The binder in this run covers a mixed surface on a bacterial clan AA aspartic protease: strands with exposed aromatic rings, an acidic patch, a loop and a helix near the C-terminus. The binder itself is a helical miniprotein of 84 residues. Nothing here is measured at the bench; every structure and outcome comes from computational prediction.

Target sequence: MGHVFAEIVLINPRKPDLESIKVKALVDTGALMLCIPEHIALQLELETESMREVSVADGRNKNVPYVGPIRVNFEKRFCFVGALVLGNEVLLGAVPMEDMDLVVSPSRREITADPSSPNIPHARVKSSNSHFSLLLQ

Starting binder: DDDDDDDDRRDILRRILRALRENRDLFRLFARALDDDDEDDMEYLLWRIREANGLDSREFRMLIEIFYDFFRRYRRRRRRRRRQ

The two are predicted to dock like this:
């Protein structure tokens, strides 16, 4: 599973002076959440929100930190998610994919915008329909 | 009939208001985001509300739309509104 990679930028929105981290994330739609290694969580100074029980590949459960918030940028899209601190690679799971309206393109082995859905609302509000100007009229 | 976005928006708004009323930290974040008009503070608040209410991606998108509309309107009206 998951031979598709996406270049993303990870940012702690509560600490904008910290250097962002650019990584090649493994796209894994079998995973629900964003997963990050501990060293990335430490480098971004992310706070643990809770401990979460997860099932690992060998069928056992373990408790791992759930940290956030994390702003994830992919090209001109972004989302705000938490992440499980687990493993040694960044995994881009279903939640960040859905938040950014992204789908896997099998033919290109990349993720692309869902053609039937709008971009992330924040970006659309700034650049779409001029809804703010229309409301002033 | 049952797929009306207005019903979903009312449900999300009700859940947001309950979360703000019952969670002092969320209320303080909301007040800070209003006061400093800082997009990073709003982004953090949105995520915290999502976590407190267990919102899925569709619900979270509606939350984002509600908040951007609210903050836009609030900025226009705050001179007149307060504090009489």
């Amino acid at each position: 599973m998951g031979h598709v990679f996406a270049e993303i930028v990870l940012i702690n929105p509560r600490k904008p002076d910290l250097e962002s981290i650019k990584v090649k994330a493994l796209v894994d739609t079998g995973a629900l959440m964003l997963c990050i290694p501990e060293h990335i969580a430490l480098q971004l100074e992310l706070e643990t929100e809770s401990m979460r029980e997860v099932s690992v590949a060998d069928g056992r459960n373990k408790n791992v930190p759930y940290v956030g918030p994390i702003r994830v940028n992919f090209e001109k899209r972004f989302c705000f998610v938490g992440a499980l601190v687990l493993g040694n690679e960044v995994l881009l799971g279903a939640v960040p994919m859905e938040d950014m309206d992204l789908v896997v393109s099998p033919s290109r082995r990349e993720i692309t915008a869902d053609p039937s859905s709008p971009n992330i609302p924040h970006a659309r509000v700034k650049s779409s329909n001029s809804h703010f100007s229309l409301l002033l009229q | 009939d049952d797929d009306d976005d207005d019903d979903d928006r009312r449900d999300i708004l009700r859940r947001i208001l309950r979360a703000l009323r019952e969670n002092r930290d969320l209320f303080r974040l909301f007040a800070r985001a209003l006061d400093d008009d800082d997009e990073d503070d709003m982004e953090y608040l949105l995520w915290r509300i999502r976590e407190a209410n267990g919102l899925d991606s569709r619900e979270f998108r509606m939350l984002i739309e509600i908040f951007y509309d609210f903050f836009r309107r609030y900025r226009r009206r705050r001179r007149r509104r307060r504090r009489q």

Each round makes swaps in the binder and compares the result with the parent sequence, the best design up to that point.

## Round 1

Does Leu46→Glu/Tyr68→Leu weaken or strengthen binding? Prediction: it weakens it.

In the parent, Leu46 on helix 3 grazes the target's Phe80, and Tyr68 on helix 4 grazes its Pro121. The variant cannot be placed reliably. A charge beside an aromatic ring may be unwelcome, but the swaps are not separated.

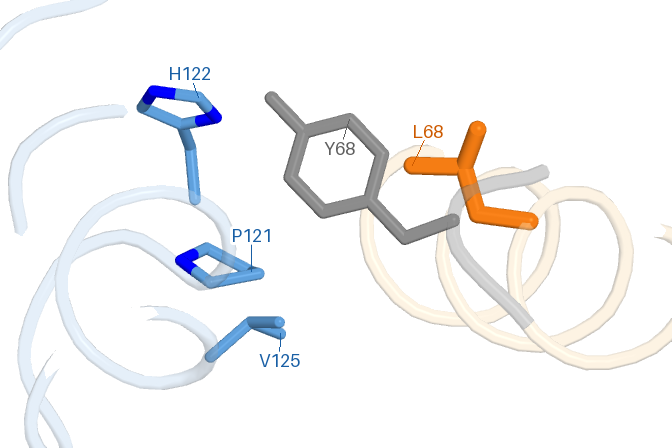
Tyr68→Leu laid onto the parent pose near target Pro121, His122 and Val125, with the old side chain gray, the new one orange and target residues blue. Only one of the repeated predictions is pictured each time, with dashes for its possible hydrogen bonds; the discussion ignores those that don't recur across predictions.

## Round 2

Does Arg9→Ile/Glu65→Val strengthen binding? Prediction: yes, it does.

Arg9 on helix 1 has no lasting partner, whereas Ile9 rests against the target's Ser128. On helix 4, Glu65 lies against target Pro121, while Val65 meets Ile120 and Val125. Trading charges for compact hydrophobic groups plausibly suits this largely nonpolar stretch. Both swaps enter the parent sequence.

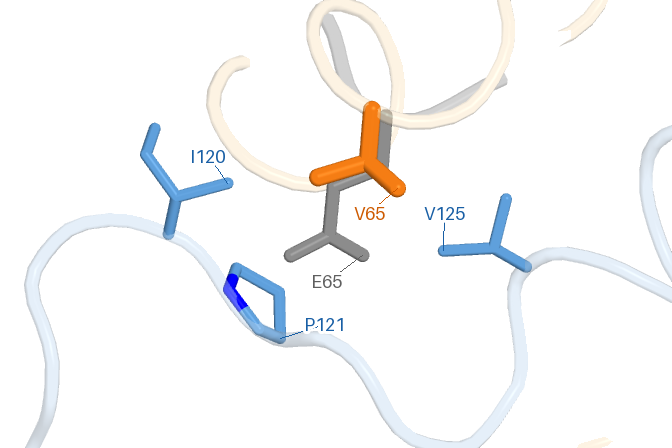
Glu65→Val near target Ile120, Pro121 and Val125, with the old binder laid onto the new pose.

## Round 3

Does Leu17→Val/Arg61→Lys reduce affinity? Prediction: no, affinity seems to increase.

Val17 keeps leucine's contacts with target Phe132 and Leu135 but gives up Leu136. Lys61 preserves arginine's salt bridge to target Asp101 and hydrogen bond to the Glu98 backbone. It loses backbone bonds to Asp99 and Asn119, leaning on Asp99 and Pro121 instead. These contacts don't clearly explain the gain. Both swaps carry forward.

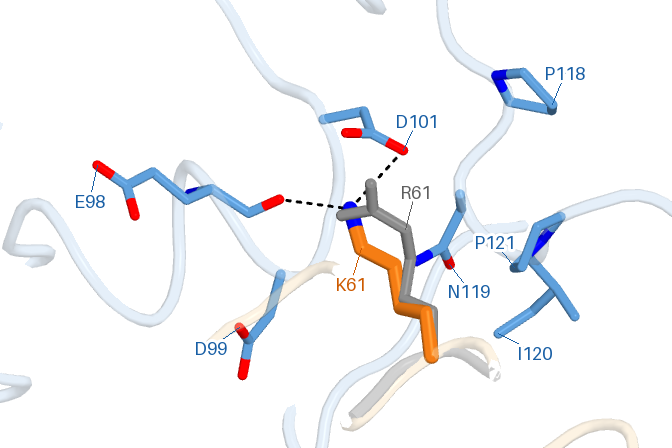
Arg61→Lys near target Glu98, Asp99, Asp101 and Pro121.

## Round 4

Does binding rise after Asp6→Glu/Leu13→Tyr/Phe30→Arg/Leu46→Glu? Prediction: no, it falls sharply.

Asp6 only brushes the target's Arg124, but Leu13 sits against its Ser128 and Phe132, Phe30 against Leu136, and Leu46 now against Phe80. No convincing complex forms. Putting polar or charged groups at these greasy contacts is a likely cause.

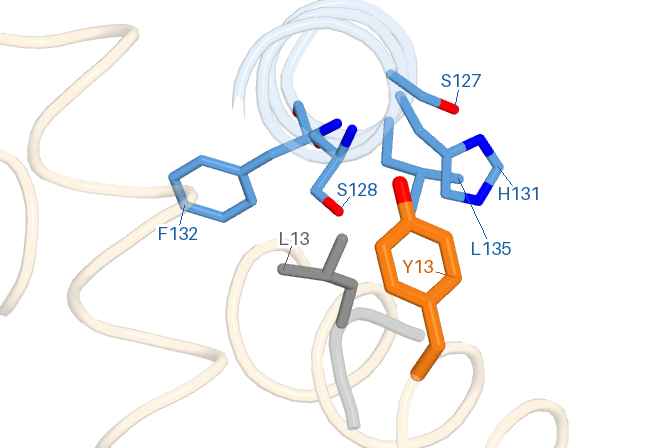
Leu13→Tyr laid onto the parent pose near target Ser128, His131 and Phe132.

## Round 5

Is Leu13→Met/Arg50→Tyr/Lys61→His/Asp69→Thr predicted to be the better binder? Prediction: no, far worse.

In the parent, Arg50 and Lys61 pair with the target's Asp99 and Asp101, Asp69 hydrogen-bonds to its Asn129, and Leu13 touches its Phe132. The variant has no dependable placement, perhaps because neither tyrosine nor mostly neutral histidine can replace a positive charge at the acidic patch.

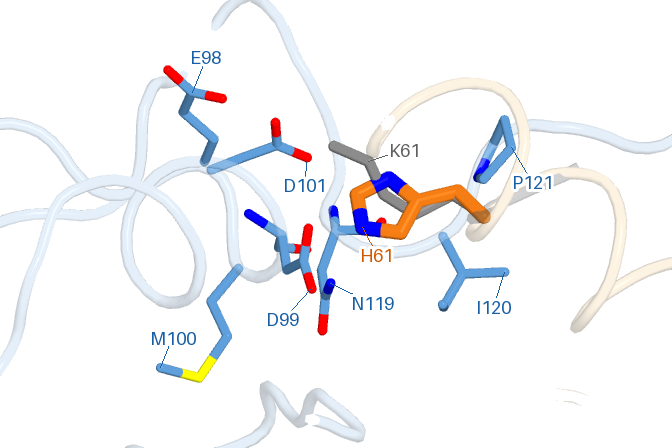
Lys61→His laid onto the parent pose near target Glu98, Asp99 and Asp101.

## Round 6

Does Glu22→Arg/Phe67→Met weaken or strengthen binding? Prediction: neither; it's steady.

Position 22 stays off the interface with either charge. On helix 4, methionine takes over phenylalanine's contact with target Phe132, suggesting that a ring is optional here. The parent stays.

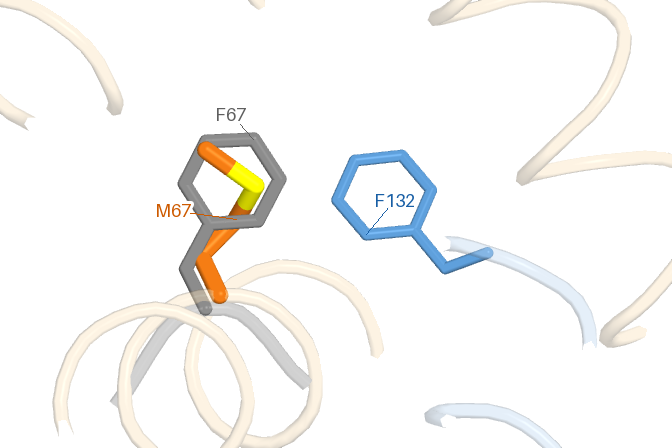
Phe67→Met beside target Phe132.

## Round 7

Does Leu29→Ala/Phe67→Met strengthen binding? Prediction: no, binding gets weaker.

Position 29 on helix 2 makes no regular target contact before or after. This time Met67 misses target Phe132, and the binder's Phe30 loses Leu136, although its Leu20 and Phe27 gain contacts. Since Met67 was tolerated in round 6, suspicion falls on Ala29, which may loosen the binder's own packing.

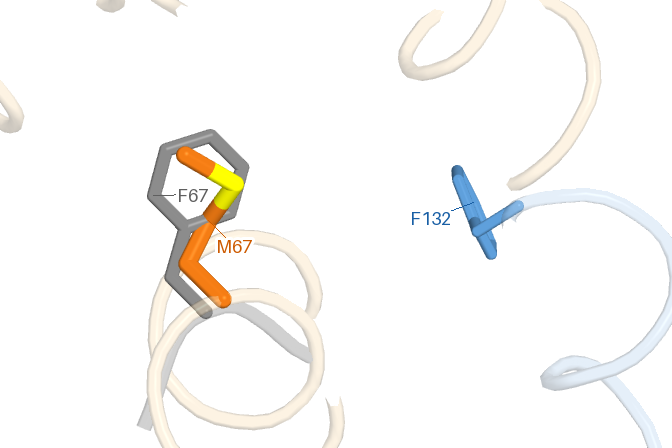
Phe67→Met with target Phe132.

## Round 8

Does Arg10→Asp/Leu29→Ala reduce affinity? Prediction: yes, affinity seems to decrease.

Arg10 skims the target's His131, while Asp10 finds no partner and position 29 still has none. The binder's Phe30 again loses target Leu136, and its Leu46 and Lys61 lose Phe80 and Pro121. The repeat fits an indirect role for Leu29 without proving it.

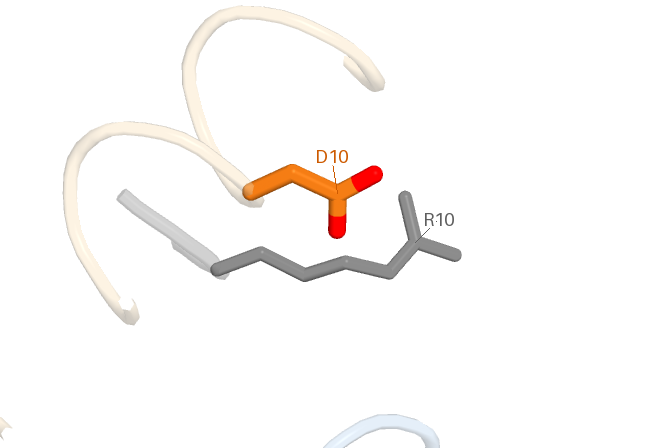
Arg10→Asp with the old binder laid onto the new pose and no target residue close enough to draw.

## Round 9

Does binding rise after Arg10→Thr/Phe67→Asp? Prediction: no, it falls.

Thr10 gives up the faint touch on target His131, and Asp67 abandons Phe132, though the binder's Phe71 now reaches that ring. A carboxylate is a poor partner for an aromatic face, which may explain the drop.

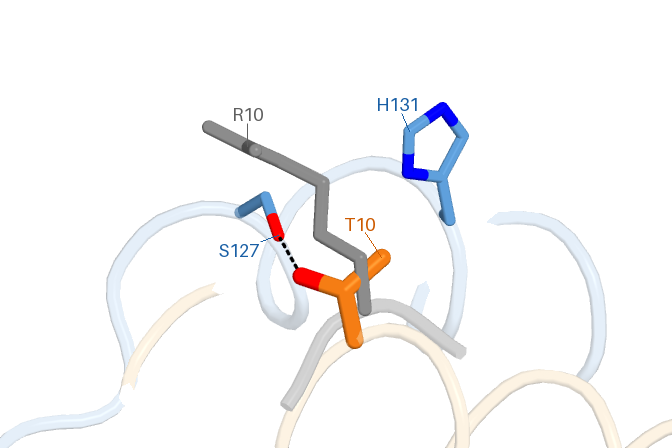
Arg10→Thr near target Ser127 and His131.

## Round 10

Is Leu13→Phe/Arg50→His predicted to be the better binder? Prediction: no, much worse.

Leu13 nestles against the target's Ser128 and Phe132, and Arg50 pairs with its Asp99. With both replaced, the binder's position becomes uncertain. The ring may fit poorly, the lost charge may matter, or both.

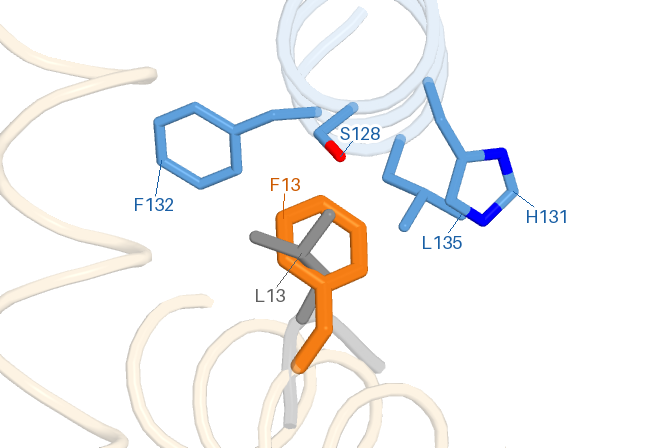
Leu13→Phe laid onto the parent pose near target Ser128, Phe132 and Leu135.

## Round 11

Does Leu20→Phe/Arg21→Asn/Lys61→Glu/Ile64→Val weaken or strengthen binding? Prediction: it weakens it greatly.

In the parent, Leu20 brushes target Leu136, Arg21 bonds to the Leu135 backbone, and Ile64 touches Phe80 and Ile120. No trustworthy pose emerges. Glu61 is a natural suspect, since it puts a negative charge where lysine paired with target Asp101.

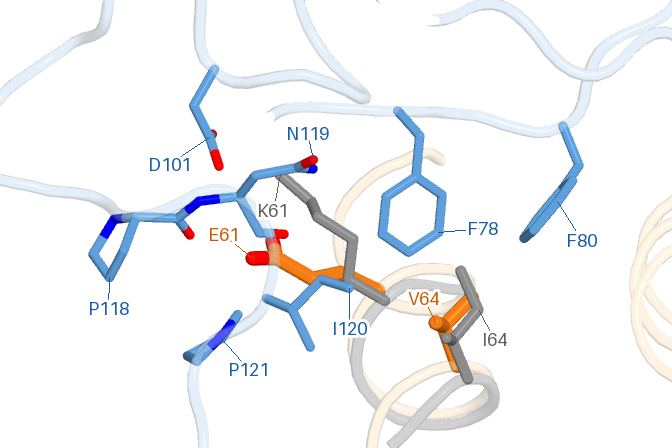
Lys61→Glu/Ile64→Val near target Phe80, Asp101 and Ile120.

## Round 12

Does Arg10→Asn/Trp47→Tyr/Lys61→Asn/Arg73→Ser strengthen binding? Prediction: no, binding gets far weaker.

Arg10 and Arg73 touch the target only lightly, but Trp47 spreads across its Glu49, Tyr66, Gly68, Pro69, Val81 and Gly82. Tyrosine offers less surface, and Asn61 cannot form lysine's salt bridge. Either could explain why the variant finds no clear seat.

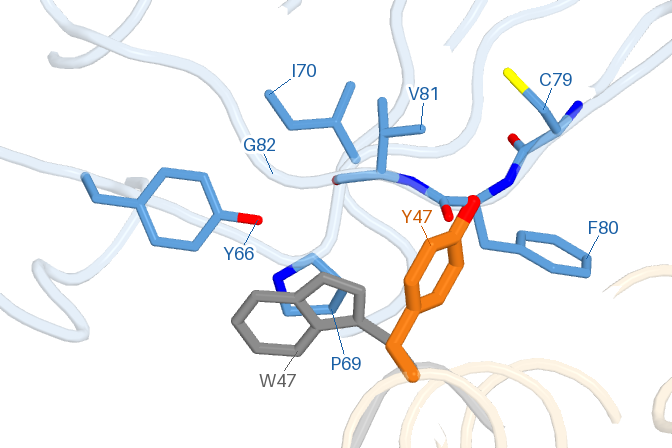
Trp47→Tyr laid onto the parent pose near target Tyr66, Pro69, Val81 and Gly82.

## Round 13

Does Glu43→Arg/Lys61→Gln/Val65→Ile/Ile66→Val reduce affinity? Prediction: yes, affinity seems to drop steeply.

The complex is again unresolved. The swaps at 65 and 66 are conservative, at contacts with target Ile120, Pro121 and Phe132. The others look costlier: Arg43 would repel target Arg71, glutamate's former partner, and Gln61 leaves Asp101 without its countercharge.

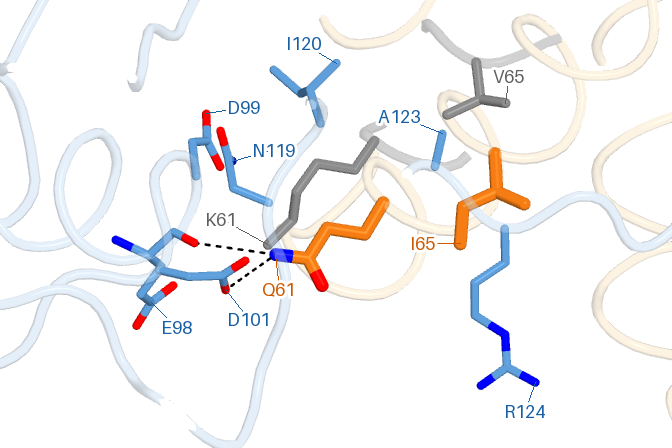
Lys61→Gln/Val65→Ile near target Asp99, Asp101 and Ile120.

## Round 14

Does binding rise after Ile9→Tyr/Phe30→Leu? Prediction: no, it falls.

Tyr9 keeps isoleucine's contact with target Arg124, bonds to its backbone and reaches Val125. But Leu30 misses target Leu136, which the binder's Phe27 picks up, and the binder's Leu13 and Val17 both leave Phe132. Lost packing along the target helix may outweigh the new bond.

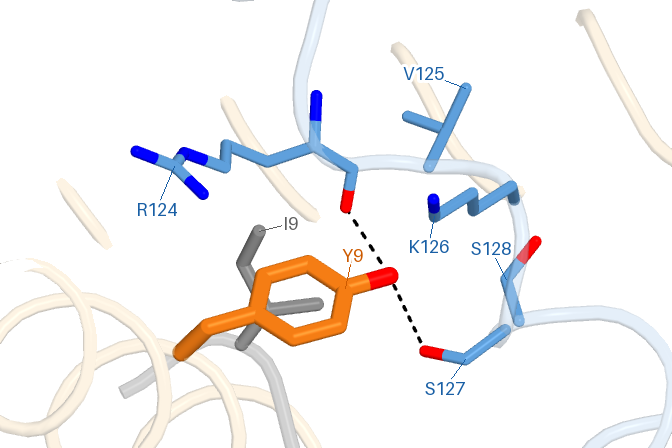
Ile9→Tyr near target Arg124 and Val125, with the old binder laid onto the new pose.

## Round 15

Is Asp6→Glu/Arg10→Asp/Met42→Ile/Ile64→Arg predicted to be the better binder? Prediction: yes, far better.

The pose shifts. Arg64 trades isoleucine's contacts with target Phe80 and Ile120 for a hydrogen bond to the Asn119 backbone and a rest against Pro121. Asp10, unpartnered in round 8, now bonds to target Ser127. Glu6 drops a faint contact with Arg124, and position 42 stays off the interface.

Helix 1 gains contacts with target Val125, His131 and Leu135, while the binder's Glu43 loses its salt bridge to Arg71. The new fit may matter more than any single swap. All four join the parent sequence.

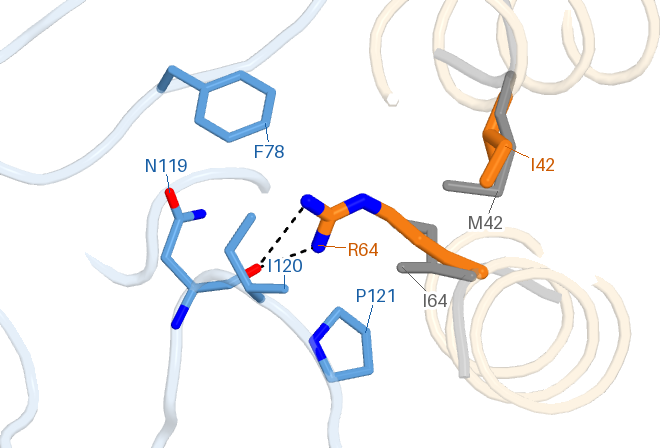
Ile64→Arg/Met42→Ile with target Phe78, Asn119, Ile120 and Pro121, the old binder laid onto the new pose.

## Round 16

Does Arg14→Ala/Phe67→Ala weaken or strengthen binding? Prediction: neither; it holds about level.

On the binder's helix 1, Ala14 retains only a trace of arginine's contact with target His131. Ala67 still meets target Phe132, so bulk appears dispensable at both positions. The parent is unchanged.

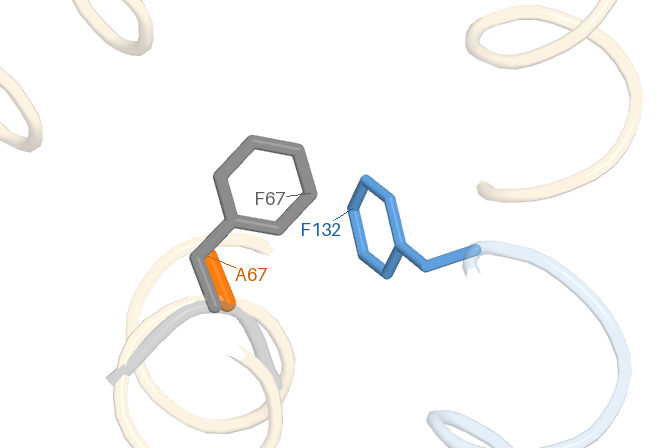
Phe67→Ala beside target Phe132.

## Round 17

Does Ile12→Val/Arg14→Asp/Phe27→Arg/Tyr68→Leu strengthen binding? Prediction: no, binding gets weaker.

Position 12 stays out of contact. Asp14 loses target His131, Arg27 loses Leu135, and Leu68 loses Ile120 and Pro121. The binder's Phe30 also leaves Leu135, and its Arg64 lets go of the loop. New charges facing the target's hydrophobic helix may be responsible.

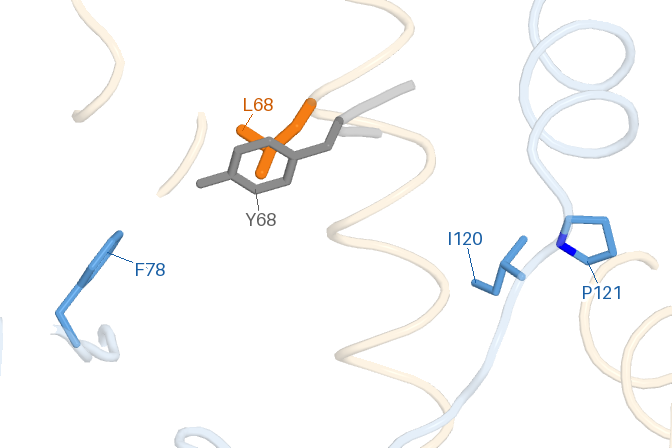
Tyr68→Leu near target Phe78, Ile120 and Pro121.

## Round 18

Does Phe60→His/Ile66→His/Tyr68→Leu/Arg73→Asp reduce affinity? Prediction: no, affinity seems steady.

Position 60 still just grazes target Asp99. His66 keeps Val125 but exchanges Phe132 for Ser128, and Leu68 again leaves the loop. Asp73 sheds hydrogen bonds to target Val125, Ser128 and Asn129, but also ends a like-charge encounter with Arg124. That relief, with new bonds from the binder's Ser57 to Asp99, may offset the losses. The parent stands.

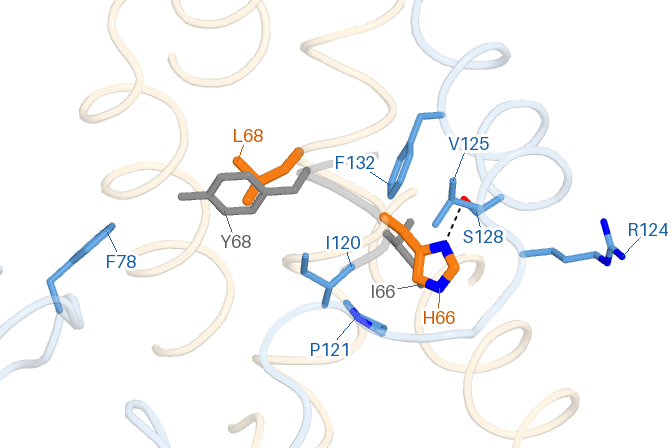
Ile66→His/Tyr68→Leu near target Ile120, Pro121, Val125, Ser128 and Phe132.

## What this target wants

The best design comes from round 15 and combines the swaps of rounds 2, 3 and 15. It has a confidently modelled interface and is predicted to bind far better than the starting binder.

Final sequence: DDDDDEDDIDDILRRIVRALRENRDLFRLFARALDDDDEDDIEYLLWRIREANGLDSREFKMLRVIFYDFFRRYRRRRRRRRRQ

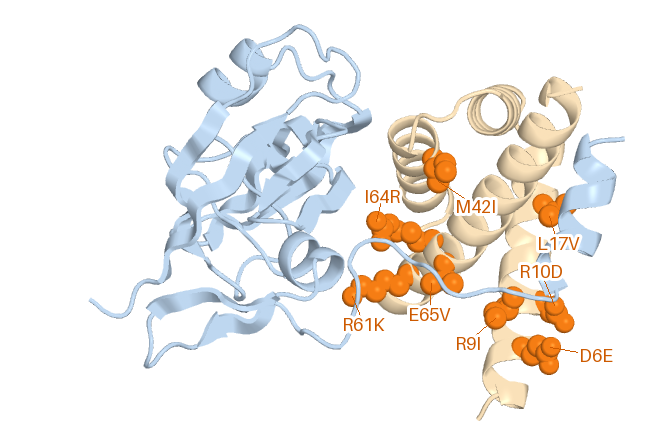
The final complex, target pale blue and binder pale orange, with side chains that differ from the start as orange spheres.

Because swaps always came in groups, the lessons for single positions are inferences. The predictions favor hydrophobic binder residues along the target's His131, Phe132 and Leu135, supplied by Leu13, Val17, Leu20, Phe27 and Phe30. Over the target's strands, they favor keeping the broad ring of Trp47, with acidic side chains at 40 and 51 facing target Arg71 and Arg52.

At the acidic patch, the predictions favor the binder's Arg50 and Lys61, paired with target Asp99 and Asp101. Around the target's loop and the start of its helix, the favored combination is nonpolar Ile9 and Val65, with Arg64 and Asp10 bonding to target Asn119 and Ser127.

Binder positions 14, 22, 60 and 66 to 68, along with 73, tolerate some changes. The predictions argue against charges at 27, 30, 46 or 67, removing the positive charge at 50 or 61, replacing Leu13, and trimming Leu29, even though it makes no lasting contact with the target.